Q: What is the starting design, and how does it sit? The target is a bacterial lipoyl-binding domain with this sequence: MIELVISQEEWPAEQQVDGMVAEWKAAVGDTVKLGETILEIVVVKTNMEVPAPVSGILQEICVAKGELFKPETVLARIG

The binder is an antibody Fv, numbered sequentially along each chain: VH: EVQLQESGAELMKPGASVKISCKATGYSINSGLMEWIKQRPGHSLEWIGEIIPLIGTTYYNEKVKGKVTFTADASSNTAYMQLSSLTSEDSAVYYCARIGTEDEYWGQGTTLTVSS VL: DIELTQSPATLSVTPGDSVSLSCRASQSVSLALHWYQQKSHESPRLLIKYATTLFSGIPSRFSGSGSGTDFTLSINSVETEDFGVYFCQQVYTDNKTFGGGTKLDIK

Predicted complex (target, then binder):
């Protein structure tokens, strides 16, 4: 089971602000491929596409659309 | 204590517009989605749509496109649903809801009656 | 739109009976299906997320199964507080349609 996170180093701003999940591009139970965009987030009004870190089945969404999260938060589990 | 408090029952004439409010206490509406759900007497639940209050993005059931408008006001921590061009088919109970990853809150429902 | 067909429309049981409620989708929704309970004059209440995950605070006599197009909500040993209407909802598409409901009545 691989956890999808966005590290502090990957955070797109100098500021320490929360991200928000704008949209999930895959549903729980779907197969995703390594590098496929599975999620869009917003940080300080900047949209980011987030790729799947591995190929596998999207087992769990840990932060729902519209919810806030911090760097290093587990966003999903793929396996 | 978290609450979603909806505006009170409405009696409206056909052709009018109404704005139903959903005031949140105990959490910020900017922390997640607000969903709107319709239920006519003796019928199933009907998803109307949702808003992401933080950024103002809205999603509507295609069947209500042009009839329904969602807004949100962070300063009052309140979400709104406006219904226009009312008909008897709009007579229903309307719920606002926060259905998040680990939490669930529902408004008490707003009864709308459209009568000629 | 994805249509959800729930069956039976009404189910009459005695407390202590075990029951299964069906929800069928017009096309695959993978695991993206939720179950709700609504008692008379109350707001709905989430029971099951993503076909099988029991929501926090929901008694373990409730369980969900299925994937794709066929889903089942099971209640093992129905209690008097369980009577009401049960709805499924798909969250696979942007338009998060509900089923028509199954009314669980006392016999």
């Amino acid at each position: 089971m691989i956890e999808l996170v966005i590290s502090q180093e990957e955070w797109p701003a100098e500021q320490q602000v929360d991200g928000m999940v704008a949209e999930w591009k895959a549903a729980v139970g779907d197969t995703v491929k390594l590098g496929e965009t599975i999620l869009e987030i917003v940080v300080v009004k900047t949209n980011m596409e987030v790729p799947a870190p591995v190929s596998g089945i999207l087992q769990e969404i840990c932060v729902a659309k519209g919810e806030l999260f911090k760097p290093e938060t587990v966003l999903a589990r793929i396996g | 204590e978290v609450q979603l408090q909806e505006s009170g029952a409405e009696l409206m004439k056909p052709g009018a517009s109404v704005k139903i409010s959903c005031k949140a206490t105990g959490y910020s509406i900017n922390s997640g989605l607000m969903e709107w759900i319709k239920q006519r007497p003796g019928h199933s639940l009907e998803w109307i749509g949702e808003i992401i209050p933080l950024i103002g993005t809205t999603y509507y059931n295609e069947k209500v496109k042009g009839k329904v408008t969602f807004t949100a006001d962070a300063s009052s921590n309140t979400a709104y649903m406006q219904l226009s061009s009312l008909t008897s088919e709009d007579s229903a109970v309307y719920y606002c809801a926060r259905i998040g990853t680990e939490d669930e809150y529902w408004g008490q429902g707003t009864t709308l009656t459209v009568s000629s | 739109d994805i249509e959800l067909t729930q069956s039976p429309a009404t189910l009459s049981v005695t407390p202590g009976d075990s029951v299964s409620l069906s929800c069928r989708a017009s096309q695959s929704v993978s695991l993206a299906l939720h179950w709700y309970q609504q008692k008379s004059h109350e707001s709905p209440r989430l029971l099951i997320k993503y076909a099988t995950t029991l929501f926090s605070g929901i008694p373990s006599r409730f369980s969900g199964s299925g994937s794709g197009t066929d889903f089942t909500l099971s209640i093992n040993s129905v209690e008097t507080e369980d009577f009401g209407v049960y709805f499924c909802q798909q969250v696979y598409t942007d338009n998060k349609t509900f089923g028509g409901g199954t009314k669980l009545d006392i016999k």

A: Heavy-chain I52, L54 and I55 gather around the target's M20. Heavy-chain E50 and R98 form salt bridges with the target's K65 and E67 respectively, and heavy-chain T101 hydrogen-bonds to A64 and E67. Light-chain S30, L31, Y50 and Y92 cover the target's A27 to G29. Every structure here, and every gain, loss or tie, is computed rather than measured.

Q: With heavy-chain L54R and light-chain D94K, is the binder predicted to hold the target more firmly?

A: Yes, more firmly. R54 keeps the leucine's contact with the target's M20 and also reaches L68. D94 has no steady partner, whereas K94 forms a salt bridge with the target's E23. Either change could be responsible, and this mutant becomes the working design.

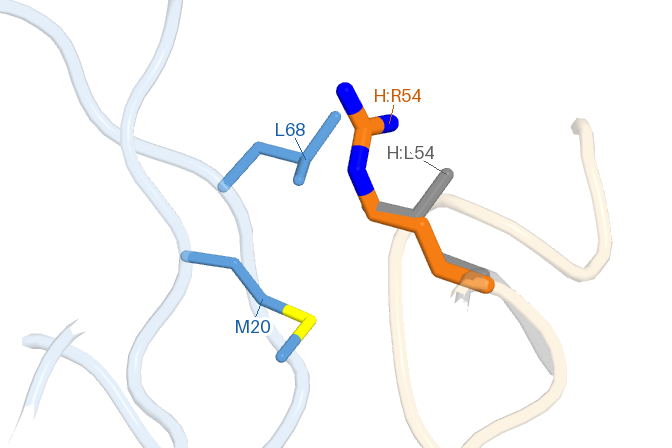
Heavy-chain L54R beside the target's M20 and L68, with the old side chain gray, the new one orange and target residues blue. Only one of the repeated predictions is pictured each time, with dashes for its possible hydrogen bonds; the description keeps to bonds found in a majority of the models.

Q: How does heavy-chain S31G/R98N alter predicted binding?

A: It erodes it badly, and the mutant cannot be placed reliably. S31 only grazes the target's G66 to L68, but R98 pairs with E67, a salt bridge that neutral asparagine cannot make. Glycine may also loosen the loop. Both changes are dropped.

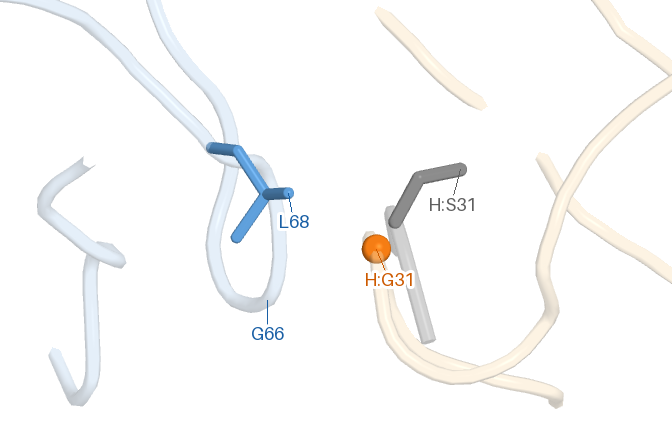
Heavy-chain S31G, laid onto the earlier design's pose, near the target's G66 and L68.

Q: Is predicted binding diminished by heavy-chain I55L?

A: No, it is enhanced. Isoleucine touches only the target's M20, while leucine, branching farther from the backbone, also reaches A22 and V42. That wider nonpolar contact probably explains the gain, which comes even though heavy-chain R98 loses its salt bridge. L55 joins the working design.

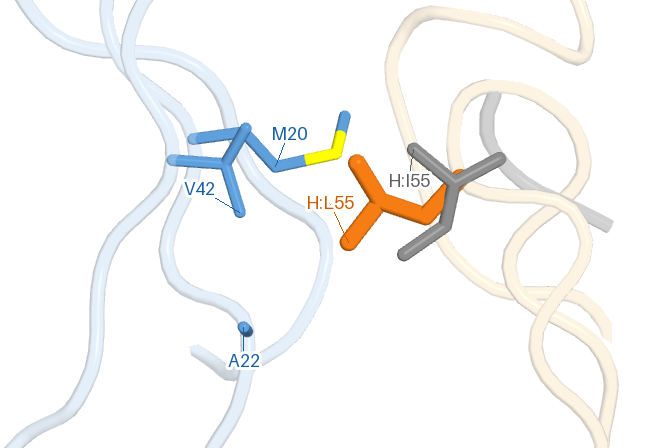
Heavy-chain I55L with the target's M20, A22 and V42.

Q: Would light-chain S30I/L31N give a firmer modelled grip?

A: No, a far weaker one, with no dependable placement. In the working design, S30 hydrogen-bonds along the target's V28 to D30, and L31 lies against V28 and G29. Removing a hydroxyl from one and making the other polar plausibly spoils both matches. Neither is kept.

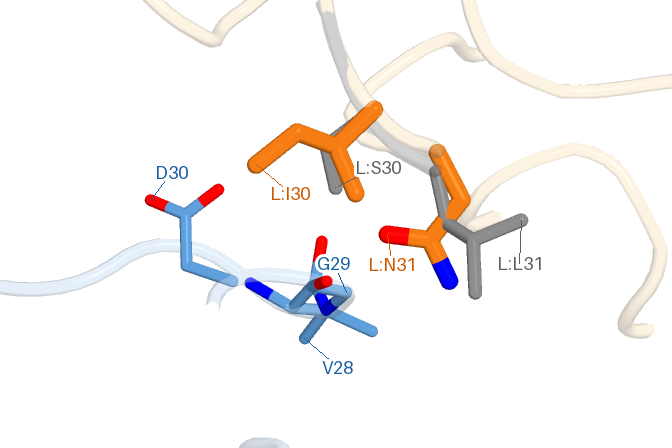
Light-chain S30I/L31N, laid onto the earlier design's pose, beside the target's V28, G29 and D30.

Q: What does heavy-chain G32L/R54I do to computed binding?

A: It weakens it greatly. G32 only brushes the target's M20 and G66, and leucine there presses against E67, perhaps an awkward neighbor for a nonpolar group. I54 keeps M20 but loses L68, and heavy-chain L55 slips off A22. The working design stands.

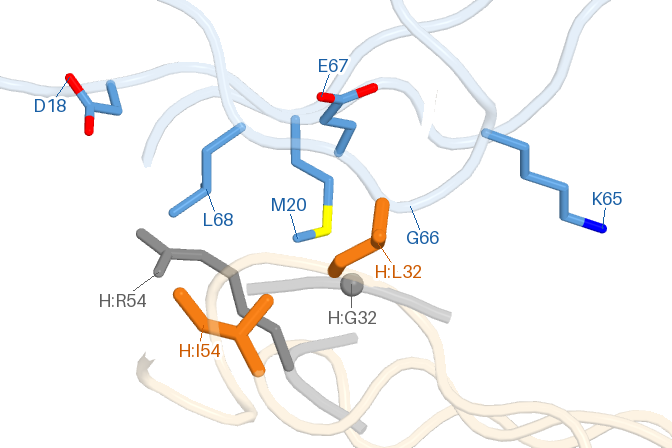
Heavy-chain G32L/R54I among the target's M20, G66, E67 and L68.

Q: Is binding expected to fall with heavy-chain L33I?

A: Yes, it falls. Both side chains rest against the target's K65, but heavy-chain I52 loses G66 and L55 loses A22, although R98 regains its salt bridge. Branching nearer the backbone may nudge the neighboring loop. L33 stays.

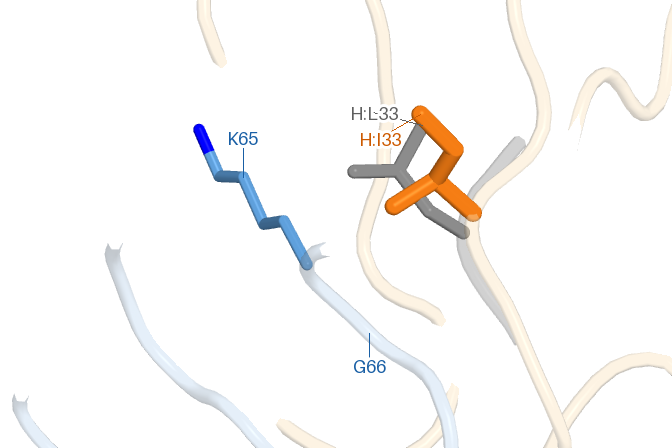
Heavy-chain L33I beside the target's K65 and G66.

Q: With heavy-chain I52P and light-chain Y92R, is the predicted hold tighter?

A: No, it is much looser, and the binder's position becomes uncertain. I52 spans the target's M20, K65 and G66, while Y92 covers A27 and D30. Proline could distort its loop, and arginine lacks tyrosine's flat ring, but their effects cannot be separated. Both are discarded.

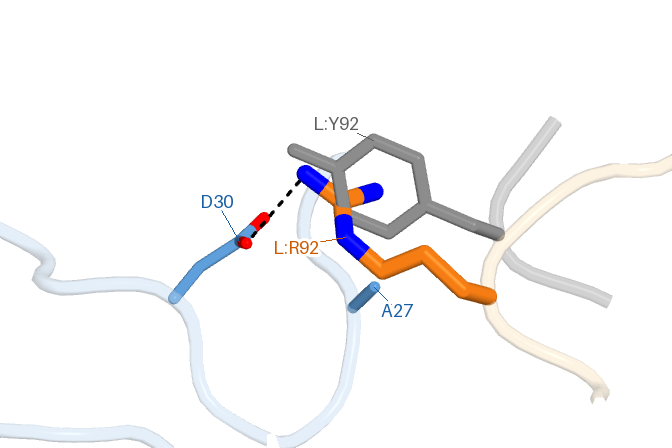
Light-chain Y92R near the target's A27 and D30.

Q: How do heavy-chain R54I and light-chain K94D affect modelled binding?

A: They erode it severely, leaving no trustworthy arrangement. R54 reaches the target's M20 and L68, and K94 pairs with E23. The shorter isoleucine probably gives up reach, while aspartate returns a negative charge to the neighborhood of E23. R54 and K94 remain.

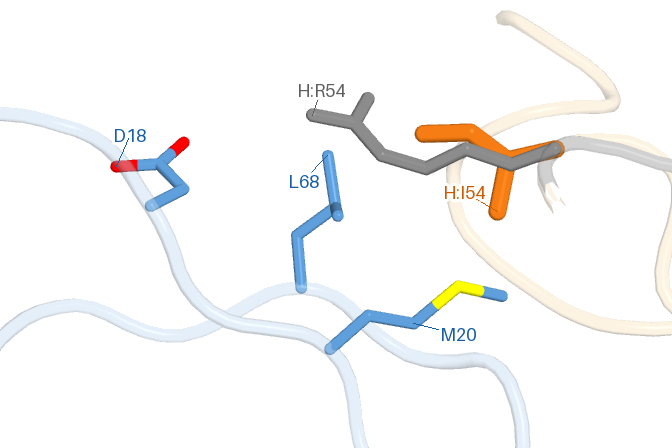
Heavy-chain R54I near the target's D18, M20 and L68.

Q: Does heavy-chain S31Y diminish predicted binding?

A: Yes, it does. Serine skims the target's M20 and G66 to L68, whereas tyrosine settles against L68, and heavy-chain R98 recovers its bridge to E67. These apparent gains do not explain the decline. S31 is retained.

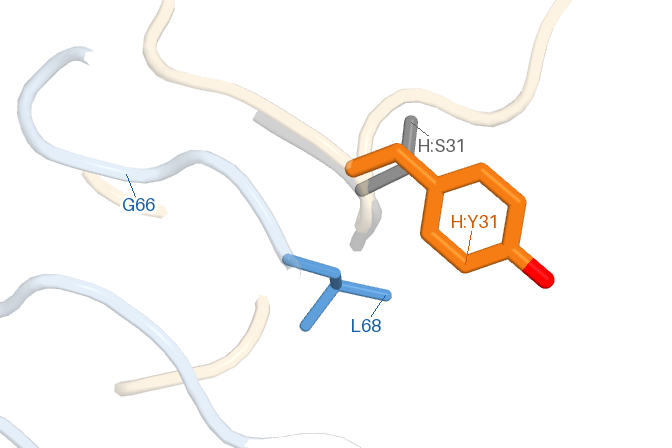
Heavy-chain S31Y beside the target's G66 and L68.

Q: Would heavy-chain T101K with light-chain Y92L be expected to hold on more firmly?

A: No, far less firmly, and no convincing complex emerges. T101 hydrogen-bonds to the target's A64 backbone and to E67. Lysine suits E67 in charge, but is probably too long to reproduce those bonds. Leucine also removes Y92's ring from A27 and D30. Neither is carried forward.

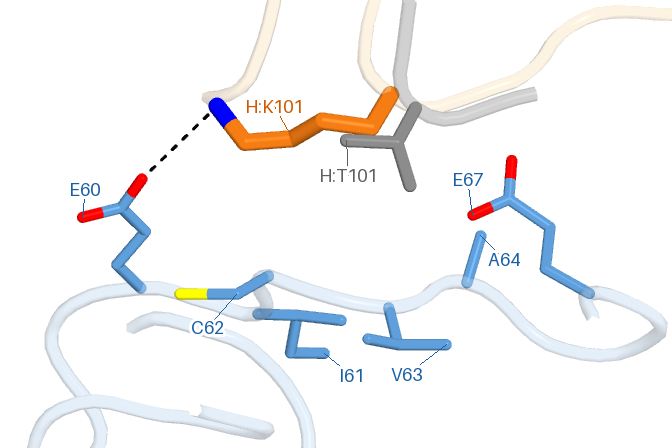
Heavy-chain T101K near the target's C62, A64 and E67.

Q: What happens to computed binding with heavy-chain Y59S and light-chain A32S?

A: It improves. Y59 has no steady target contact, and S59 just brushes the target's K65. Light-chain residue 32 grazes A27 and V28 both before and after, while light-chain S30 loses its contact with G29. The contacts offer no clear explanation, but both serines enter the working design.

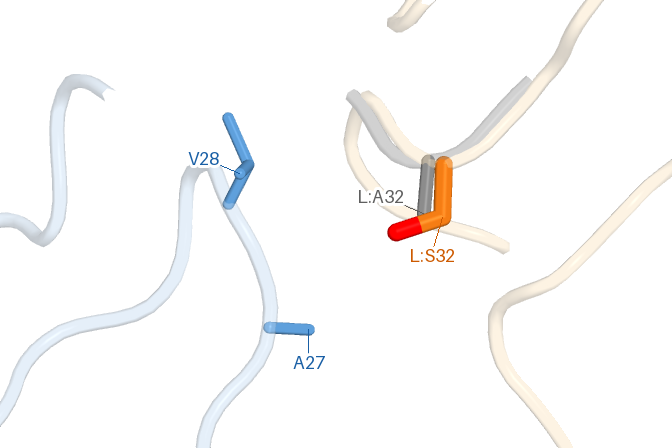
Light-chain A32S beside the target's A27 and V28.

Q: Is predicted binding reduced by light-chain Y50E?

A: Yes, sharply. Glutamate still touches the target's V28, but a charged group is probably a poor substitute for an aromatic ring against valine. Heavy-chain L33 also loses K65, and light-chain Y92 loses a hydrogen bond to D30. Y50 stays.

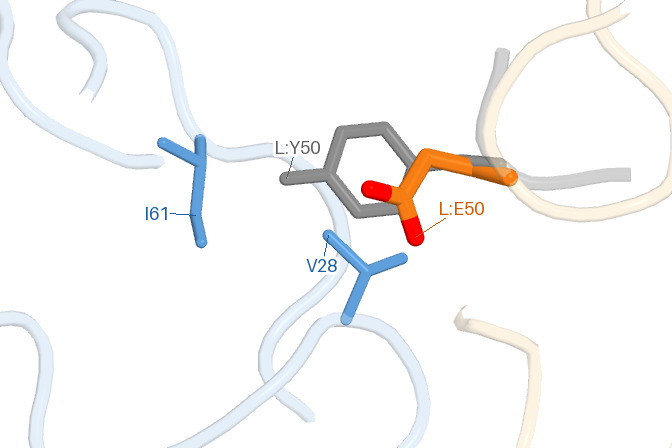
Light-chain Y50E with the target's V28 and I61.

Q: Does heavy-chain S31V/R54L strengthen the modelled hold?

A: No, it weakens it greatly. Valine makes fuller contact with the target's L68 than serine does, but L54 gives up L68 and keeps only M20. Light-chain S30 also loses its bond to the target's D30. Losing arginine's reach may matter, though this pair does not isolate it. The mutant is set aside.

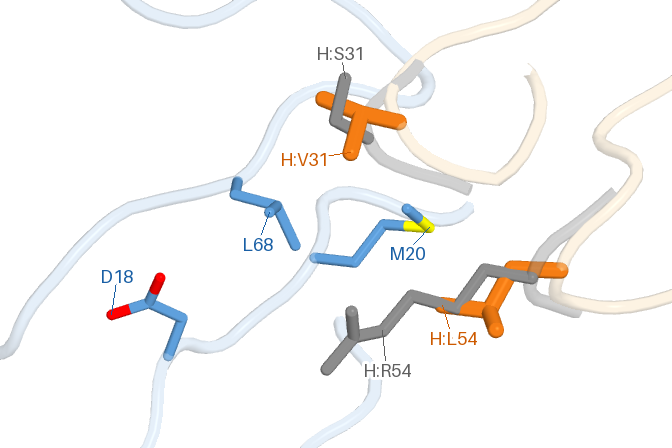
Heavy-chain S31V/R54L with the target's D18, M20 and L68.

Q: How does heavy-chain G100S shift predicted binding?

A: It leaves it about as is. Glycine lightly touches the target's A64 and E67, while serine lies against E67 and hydrogen-bonds to it. The new bond may simply replace one with water. The working design keeps G100.

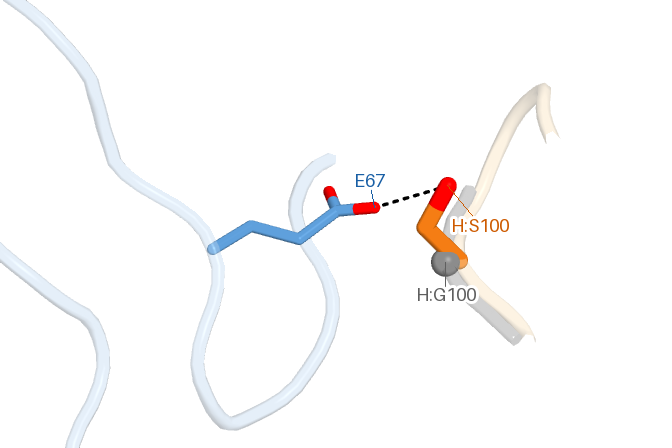
Heavy-chain G100S beside the target's E67.

Q: Does computed binding drop with heavy-chain I52L/L55V?

A: Yes, steeply. L52 keeps the target's K65 and gains A22, but gives up M20 and G66. The shorter V55 keeps M20 and loses A22 and V42. Thinner coverage of this nonpolar patch is the likely cost, so I52 and L55 remain.

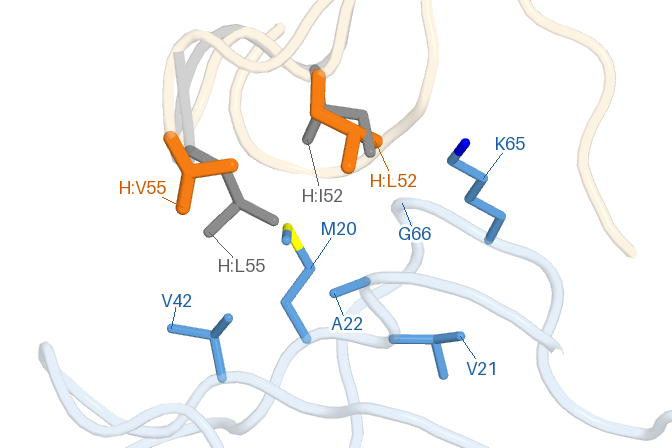
Heavy-chain I52L/L55V among the target's M20, A22, V42, K65 and G66.

Q: With heavy-chain S31T, is a firmer grip predicted?

A: No, it is about as firm as before. Threonine keeps a hydroxyl and adds a methyl group, turning a glancing touch on the target's L68 into a real contact. As with tyrosine, reaching L68 from here brings no benefit. S31 stays.

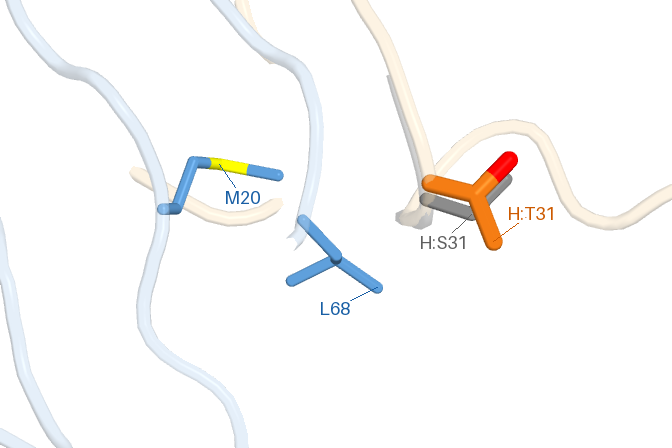
Heavy-chain S31T near the target's M20 and L68.

Q: What is the expected effect of heavy-chain S31F with light-chain S30T?

A: Binding is eroded heavily. F31 meets the target's L68, as the unfavorable tyrosine does. T30 keeps serine's bond to the target's V28 backbone and touches G29, but loses the bond to D30. The ring or the lost bond could be responsible, and neither change is kept.

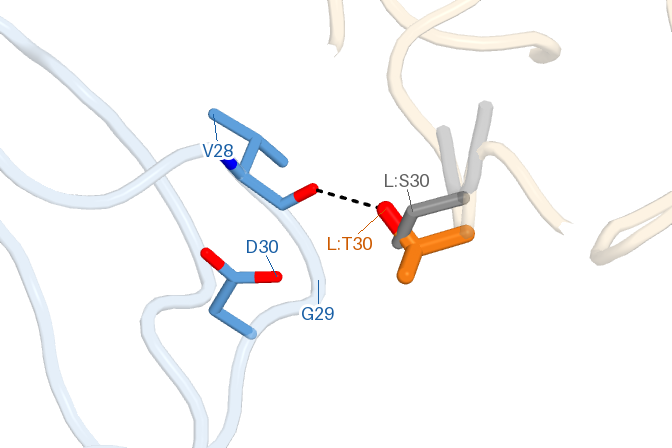
Light-chain S30T beside the target's V28, G29 and D30.

Q: Is modelled binding diminished by light-chain L31H?

A: Yes, it is. Leucine covers the target's V28 and G29, while histidine touches only V28, and neighboring light-chain S30 loses its bond to D30. A polar ring seems to fit here less well, so L31 stays.

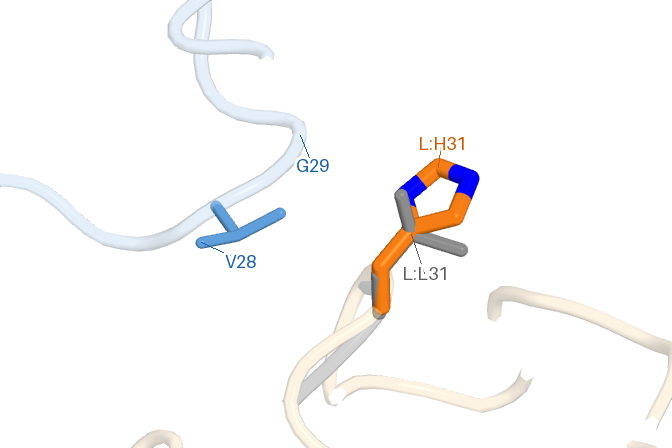
Light-chain L31H with the target's V28 and G29.

Q: Which design comes out best overall?

A: The one carrying heavy-chain L54R/I55L/Y59S and light-chain A32S/D94K. It is predicted to bind far better than the start, with a confidently modelled interface. Its sequence is: VH: EVQLQESGAELMKPGASVKISCKATGYSINSGLMEWIKQRPGHSLEWIGEIIPRLGTTSYNEKVKGKVTFTADASSNTAYMQLSSLTSEDSAVYYCARIGTEDEYWGQGTTLTVSS VL: DIELTQSPATLSVTPGDSVSLSCRASQSVSLSLHWYQQKSHESPRLLIKYATTLFSGIPSRFSGSGSGTDFTLSINSVETEDFGVYFCQQVYTKNKTFGGGTKLDIK

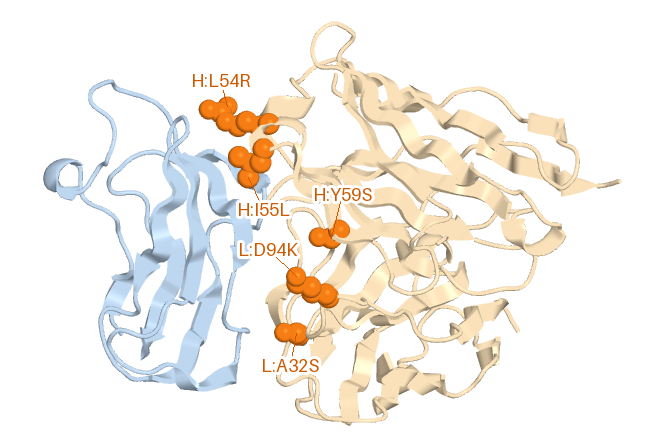
The whole final complex, with the target pale blue, the binder pale orange and side chains that differ from the start as orange spheres.

Q: What does this target want from a binder?

A: The predictions favor broad coverage of the target's M20 patch: heavy-chain I52 across M20, K65 and G66, leucine at 55 reaching A22 and V42, and a long arginine at 54 reaching L68. Of the retained changes, only I55L is shown to help on its own. Heavy-chain L33 and E50 meet the target's K65 with nonpolar contact and opposite charge, while the small, polar T101 bonds to A64 and E67.

Along the target's A27 to D30, they favor a small hydroxyl at light-chain 30, leucine at 31 and tyrosines at 50 and 92. Lysine at light-chain 94 also appears preferable to aspartate, though the evidence for positions 30, 92 and 94 comes from paired changes.

They disfavor an acidic light-chain 50, histidine at light-chain 31, isoleucine at heavy-chain 33 and aromatic rings at heavy-chain 31. An added contact is not enough in itself, since touching the target's L68 from heavy-chain 31 or bonding to E67 from heavy-chain 100 yields no predicted gain.